Researcher: The target is a DUF3572 domain-containing protein from Alphaproteobacteria. Its site is a mostly helical patch mixing hydrophobic and charged residues, and the binder is an antibody Fv.

Target sequence: MTRSVETPPGGAAHGLAIQGLSFIAEDMDRLGQFLALSGFGPAELRARAGDPAFLGGVLDFLLSDEALVVAFADWAAVDPASVLALRQKLPGGSIE

Starting design: VH: EVQLVQSGGGLVKPGGSLRLSCAASGITISSYHMSWVRQAPGKGLEWVSVISRLSYIFYADSVKGRFTISRDNSKNTLYLQMNSLRAEDTAVYYCARLTSSSGIGLYFDYWGQGTLVTVSS VL: DIQMTQSPSSLSASVGDRVTITCRASQSISKYLNWYQQKPGKAPKLLIYAANKLQSGVPSRFSGSGSETEFTLTISSLHPDDFATYYCQQGWLVPPPTFGQGTKVEIK

The predicted pose of the binder on its target:
Amino acid sequence: MTRSVETPPGGAAHGLAIQGLSFIAEDMDRLGQFLALSGFGPAELRARAGDPAFLGGVLDFLLSDEALVVAFADWAAVDPASVLALRQKLPGGSIE
Amino acid sequence: EVQLVQSGGGLVKPGGSLRLSCAASGITISSYHMSWVRQAPGKGLEWVSVISRLSYIFYADSVKGRFTISRDNSKNTLYLQMNSLRAEDTAVYYCARLTSSSGIGLYFDYWGQGTLVTVSS
Amino acid sequence: DIQMTQSPSSLSASVGDRVTITCRASQSISKYLNWYQQKPGKAPKLLIYAANKLQSGVPSRFSGSGSETEFTLTISSLHPDDFATYYCQQGWLVPPPTFGQGTKVEIK
């Protein structure tokens, strides 16, 4: 895909992680669980929404539970396997 | 038919306490996120609190530490315990169902009739 | 918190007029914007959700548009029953959901 010239490395991963944050925030139960595990308050989430390391953590949360990542992938209309692959493009991922 | 019937309002002095009730029929409140929204006289709407389906709880900064949201699933009733009341808490308080759907965000689709709380000397 | 600013604060219009109310967010909220109608002494009633989706039972003369930071509610032909105050509300990301200050529509 030649459009990658206008999308910096990890741009698709960044976009998917923003969708991940939206998916979490649209369900008060998912949001409550994410905040409890991360230790952040709600205001901190808005402040950090542009931070690539934070966004990597969002995908890690989704990937921590197979049912959760499948639900997210269905919600985002993406292949569940691509969530793991794109996570690796953000800070704190495995060598890929 | 979904109905949210509120009670428990009234006049209270500053520093006092009051408990609002919101009895639901047509829905099981434990299956939904339930919220309180208030409206000061002549003013707009202000979100107060929500309790999620799994009992995660969130408060507006203006009421945190003073108000407690809870529910009794056996009575299908939502509560707001208001302590250390201040004049600025004077408002009509609504209970409402807070709904979310994939790609839609958060919105309030069913509302109670409202209960007036007046905090005055 | 995301601040929501409505304009105008009030307006007067005749039956049959086209009415437009705007709502501006202090930061992008994508399409997570809702509109409510509130008549005196009554609870708010949901009209529009997700910027442009009409709630069941709401007349088709109501429509919504916009995204990111700028949103509009349009009443294509004002009815006497449309006398009310209208509120926008953002439901993006995390609590608190926040409301605009309201727009009072008065029918001449």

Modeller: All structures and outcomes here are computed predictions, and none is confirmed by experiment. H: and L: mark the binder's heavy and light chains, each numbered sequentially; target residues have no prefix.

Researcher: What does H:S52D + H:S100K + H:S102N do?

Modeller: Predicted affinity is lower than at the start. The serines hydrogen-bond to Asp29, the Glu26 backbone and Trp75, respectively. The candidate cannot be placed reliably, so its contacts are unknown. An aspartate beside Asp29 may be repelled, but any of the replacements could contribute.

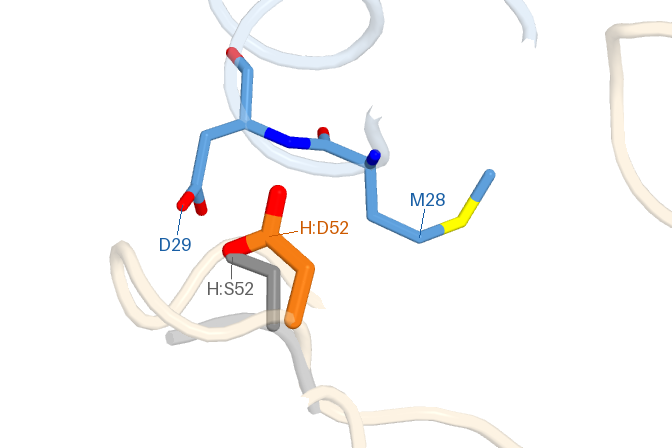
H:S52D is overlaid on the earlier pose near Met28 and Asp29, with the old side chain gray, the new one orange and target residues blue. These views use one predicted model apiece and draw its polar contacts as dashes; the text counts only contacts that most of the models share.

Researcher: And H:V50I + H:S52N + L:Y32L?

Modeller: Computed binding goes down, and the pose is uncertain. H:Val50 only grazes Met28, whereas H:Ser52 hydrogen-bonds to Asp29 and L:Tyr32 to Glu26. Leucine cannot supply tyrosine's bond, and asparagine may fit poorly in serine's space.

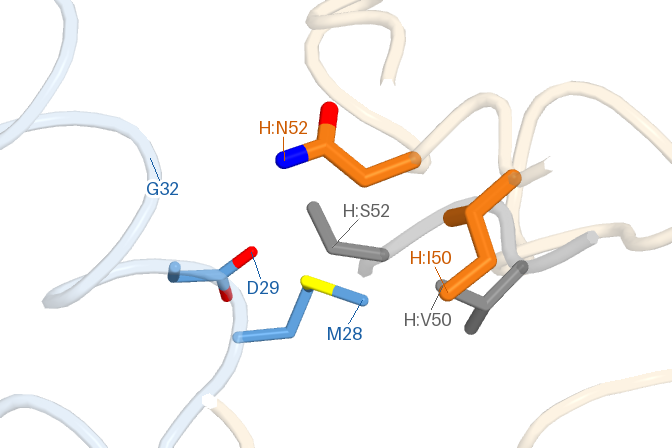
H:S52N and H:V50I are shown with Met28, Asp29 and Gly32.

Researcher: How about H:S55G + H:Y56F + L:V94T?

Modeller: This is expected to reduce affinity. H:Ser55 brushes Asp29, H:Tyr56 lies against Asp29, Gly32 and Gln33, and L:Val94 nestles among Leu31, Pro42, Leu45 and Arg46. Polar threonine may suit that largely hydrophobic spot less well, though there is no dependable pose to show it.

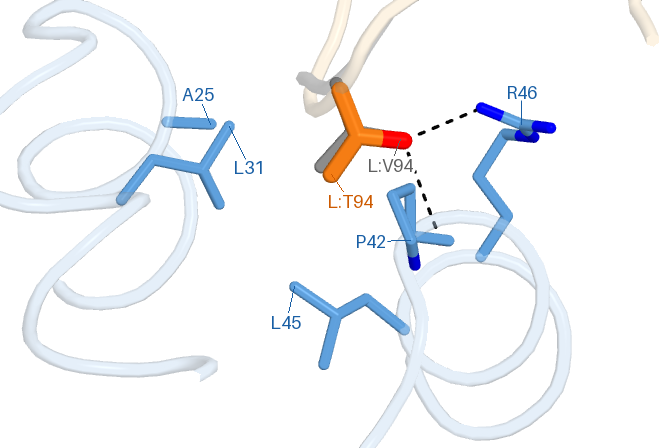
L:V94T is shown with Leu31, Pro42, Leu45 and Arg46.

Researcher: What happens with L:L93Q alone?

Modeller: Predicted affinity is lower. In CDR-L3, L:Leu93 rests against Leu21 and Ala25. Glutamine's placement is unresolved, but its amide is probably a poorer partner for those nonpolar side chains.

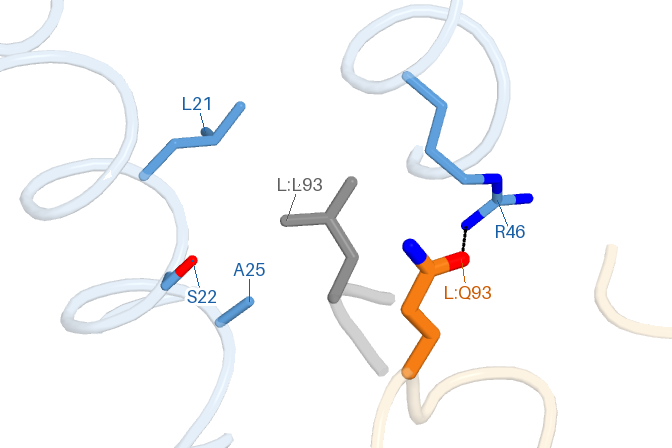
L:L93Q is shown with Leu21, Ser22, Ala25 and Arg46.

Researcher: And H:G103R?

Modeller: Computed binding goes up, making this the baseline, the best design so far. This CDR-H3 position keeps its backbone hydrogen bond to Glu26, while arginine adds packing against Trp75 and a hydrogen bond to that residue's backbone. The long side chain appears to reach surface that glycine cannot.

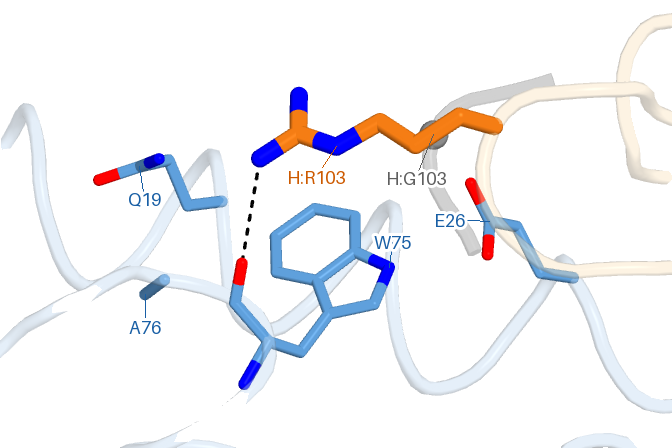
H:G103R is shown with Gln19, Glu26, Trp75 and Ala76.

Researcher: What about H:L54G + L:Y32S?

Modeller: Predicted affinity is about the same, so the baseline stays. H:Gly54 loses leucine's packing against Asp29 but retains the backbone hydrogen bond, which needs no side chain. L:Tyr32 only skims Glu26 in this baseline, so serine's lack of contact may cost little. Elsewhere, H:Ser102 gains a bond to Glu26 and L:Pro95 leaves Met28.

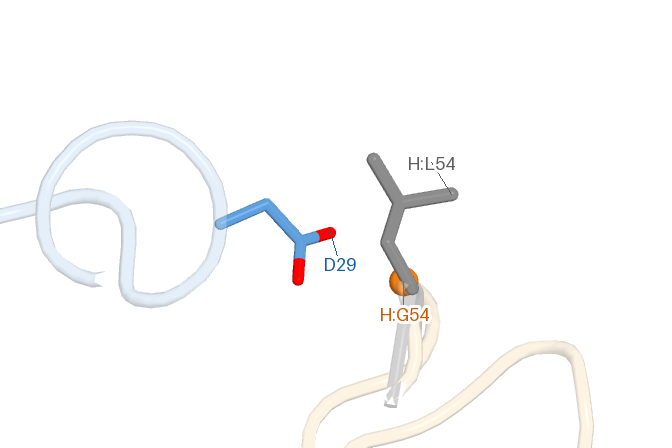
H:L54G is shown with Asp29.

Researcher: How does H:R53Y + H:L98I + L:L93H fare?

Modeller: It is expected to reduce affinity, and no clear pose emerges. Tyrosine cannot keep the salt bridge from H:Arg53 to Asp29, and histidine puts a polar ring where L:Leu93 meets Ala25. Either could matter, while H:Leu98 has no consistent target contact to lose.

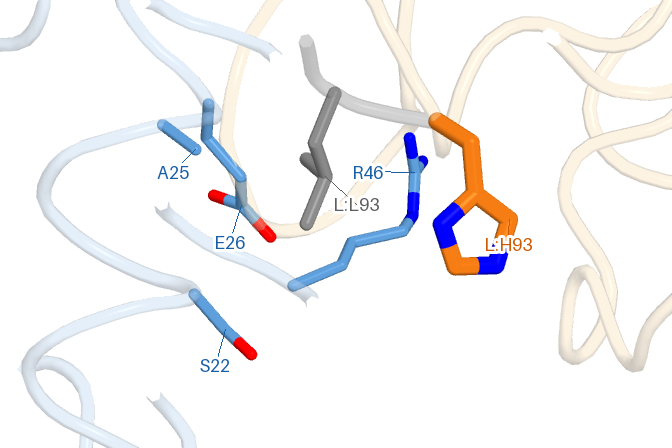
L:L93H is overlaid on the earlier pose near Ser22, Ala25, Glu26 and Arg46.

Researcher: And H:S101T + L:P95K?

Modeller: Computed binding goes down sharply. H:Ser101 hardly reaches Glu26, but L:Pro95 sits against Met28 and Leu31. Lysine may bring charge to a hydrophobic surface and loosen the loop, an inference given the paired replacements and an unreliable pose.

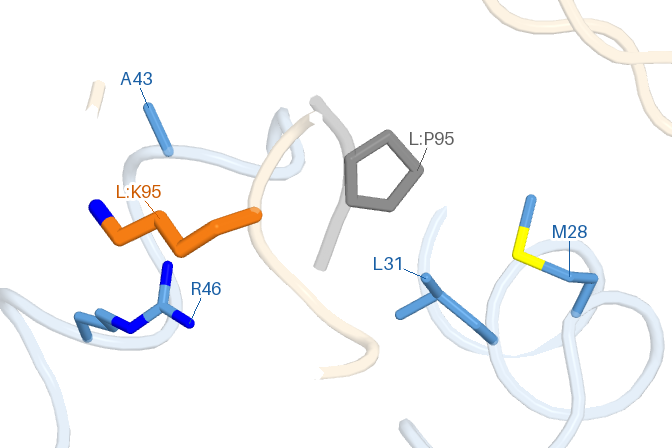
L:P95K is overlaid on the earlier pose near Met28, Leu31, Ala43 and Arg46.

Researcher: What does L:W92E do?

Modeller: Predicted affinity is essentially unchanged, and the replacement is not kept. L:Trp92 makes a backbone hydrogen bond to Arg46; glutamate merely brushes that residue, forming no salt bridge despite the opposite charge. Meanwhile, H:Ser102 switches its hydrogen bond from Trp75 to Glu26, and H:Arg103 loses its bonds to both.

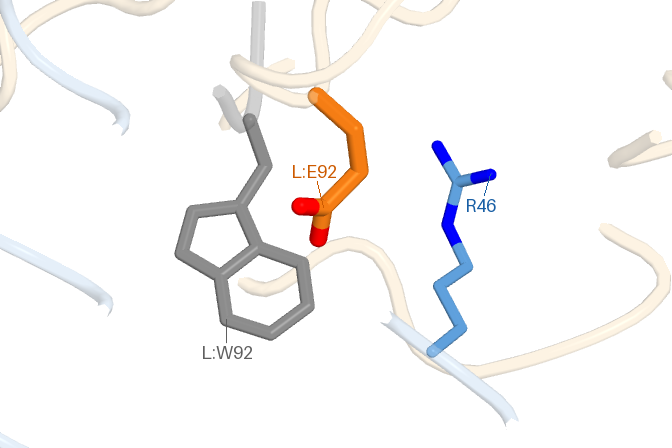
L:W92E is shown with Arg46.

Researcher: And H:S102I?

Modeller: Computed binding goes down. Serine's hydrogen bond to Trp75 gives way to isoleucine packing on the same residue. With Glu26 and Arg30 nearby, this part of the site may prefer a suitable polar partner to hydrophobic bulk.

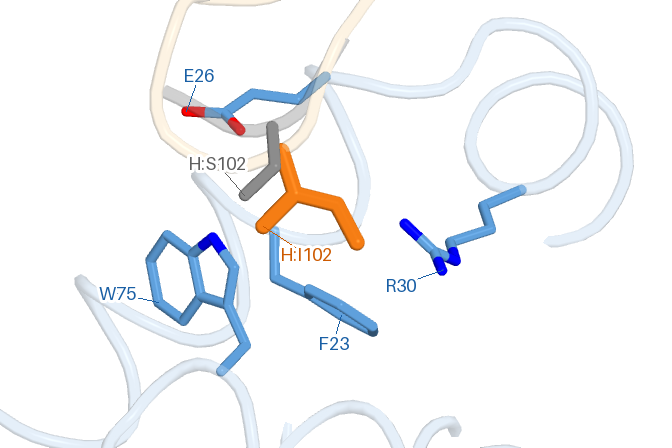
H:S102I is shown with Phe23, Glu26, Arg30 and Trp75.

Researcher: What comes of H:R53N + H:F58W?

Modeller: The pair is expected to reduce affinity. Asparagine lacks the charge for the Asp29 salt bridge, and tryptophan may be too large where H:Phe58 fits against Met28, Leu31, Leu35 and Pro42. The new contacts are uncertain, and the effects cannot be separated.

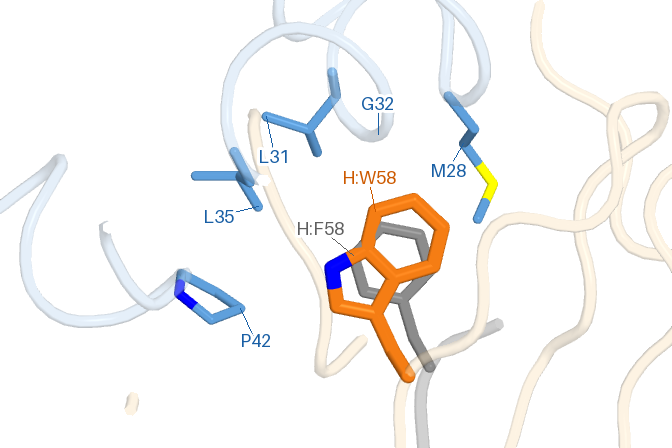
H:F58W is shown with Met28, Leu31, Leu35 and Pro42.

Researcher: How about H:S102D + L:V94F?

Modeller: Predicted affinity is higher, and both replacements join the baseline. H:Asp102 trades the Trp75 hydrogen bond for packing and forms a salt bridge with Arg30, which may offset sitting near the like-charged Glu26. L:Phe94 contacts Met28, whereas valine contacts Pro42 and Leu45. L:Pro95 moves from Met28 to Pro42, H:Leu106 leaves Met28, and L:Leu93 leaves Ala25. Neither replacement can be credited alone.

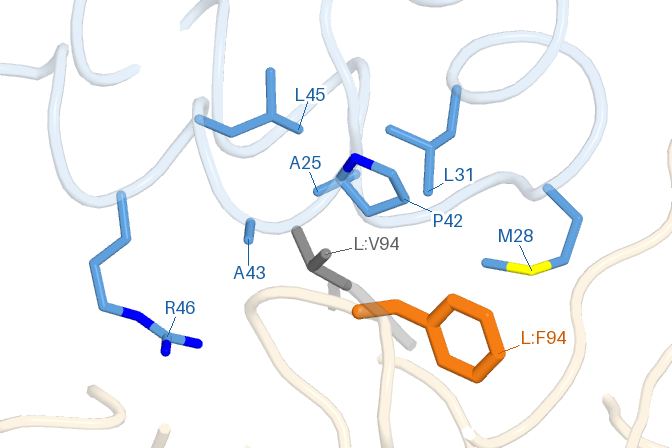
L:V94F is shown with Met28, Leu31, Pro42 and Leu45.

Researcher: And H:Y56L + L:P95R?

Modeller: Predicted affinity is far lower, with no trustworthy pose. Leucine removes the broad ring covering Asp29, Gly32 and Gln33, while arginine replaces the proline against Pro42. Like the earlier lysine there, it might be repelled by Arg46, although neither appears as a lone replacement.

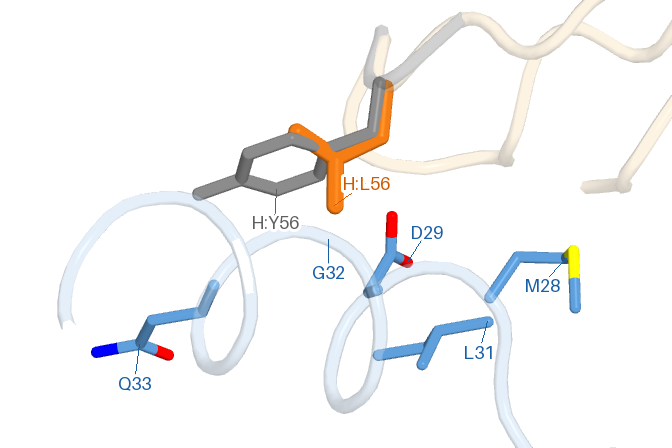
H:Y56L is overlaid on the earlier pose near Asp29, Gly32 and Gln33.

Researcher: What about H:I29F + H:L98A + L:P95V?

Modeller: This candidate is expected to enhance affinity and becomes the baseline. L:Val95 lies against Arg46 instead of proline's partner, Pro42. Neither H:Ile29 nor H:Phe29 steadily touches the target, and H:Ala98 gives up a marginal contact with Met28.

The pose shifts: H:Val50 and H:Leu106 gain packing against Met28, and L:Leu93 regains Ala25, while L:Phe94 leaves Met28 and H:Ser100 loses its bond to the Glu26 backbone. A better overall fit may explain the gain, but the contacts do not reveal which replacement drives it.

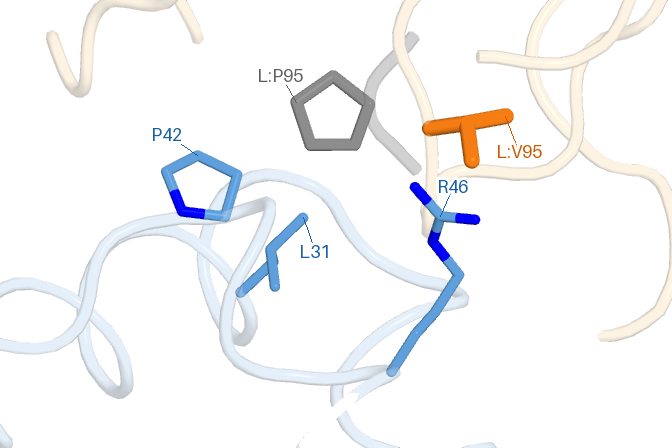
L:P95V is shown with Leu31, Pro42 and Arg46.

Researcher: And H:F58I?

Modeller: Computed binding goes down steeply. Phenylalanine spans Met28, Leu31, Leu35 and Pro42, whereas isoleucine reaches only Met28, and H:Leu106 loses its Met28 contact too. Being hydrophobic seems insufficient here without the ring's reach and shape.

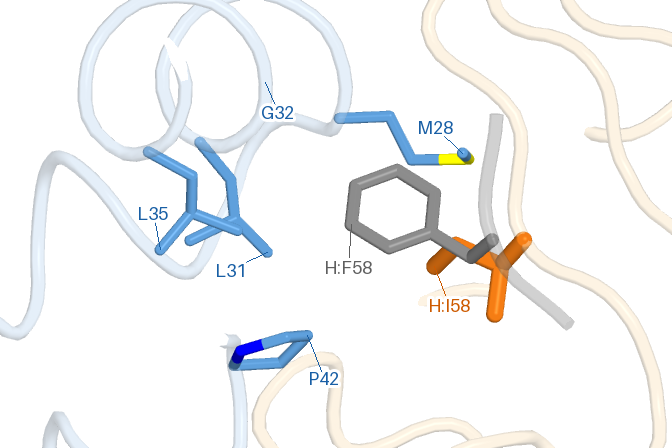
H:F58I is shown with Met28, Leu31, Leu35 and Pro42.

Researcher: Which design is best overall?

Modeller: The one carrying H:I29F + H:L98A + H:S102D + H:G103R + L:V94F + L:P95V. Its predicted affinity is far higher than the starting design's, with moderate confidence in the modelled interface.

Final design: VH: EVQLVQSGGGLVKPGGSLRLSCAASGITFSSYHMSWVRQAPGKGLEWVSVISRLSYIFYADSVKGRFTISRDNSKNTLYLQMNSLRAEDTAVYYCARATSSDRIGLYFDYWGQGTLVTVSS VL: DIQMTQSPSSLSASVGDRVTITCRASQSISKYLNWYQQKPGKAPKLLIYAANKLQSGVPSRFSGSGSETEFTLTISSLHPDDFATYYCQQGWLFVPPTFGQGTKVEIK

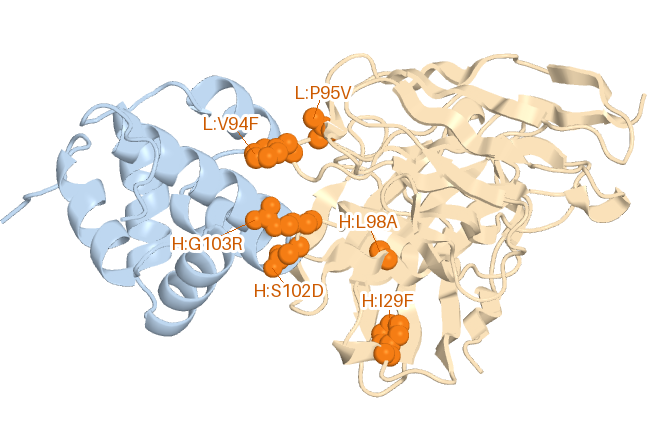
The final complex shows the target in pale blue, the binder in pale orange and side chains that differ from the start as orange spheres.

Researcher: What does this target want from a binder?

Modeller: The predictions favor hydrophobic coverage of Met28, Leu31, Leu35 and Pro42 by H:Phe58, with H:His33, H:Val50 and H:Leu106 also surrounding Met28. Around Asp29, they favor keeping the small hydrogen-bonding H:Ser52, the aromatic H:Tyr56 and the positive H:Arg53, which also pairs with Asp27 in the final design.

In CDR-H3, the long H:Arg103 reaches Trp75 and the acidic H:Asp102 meets Arg30. CDR-L3 fares best with nonpolar side chains: L:Leu93 at Ala25, L:Phe94 now extending to Leu21 and Leu45, and L:Val95 at Arg46. Of the retained replacements, only H:G103R has support on its own.

The predictions argue against isoleucine in place of H:Phe58 or H:Ser102, and glutamine in place of L:Leu93. Less directly, from combined replacements, they suggest avoiding loss of the Asp29 salt bridge, larger residues in place of H:Ser52, and positive charge in place of L:Pro95.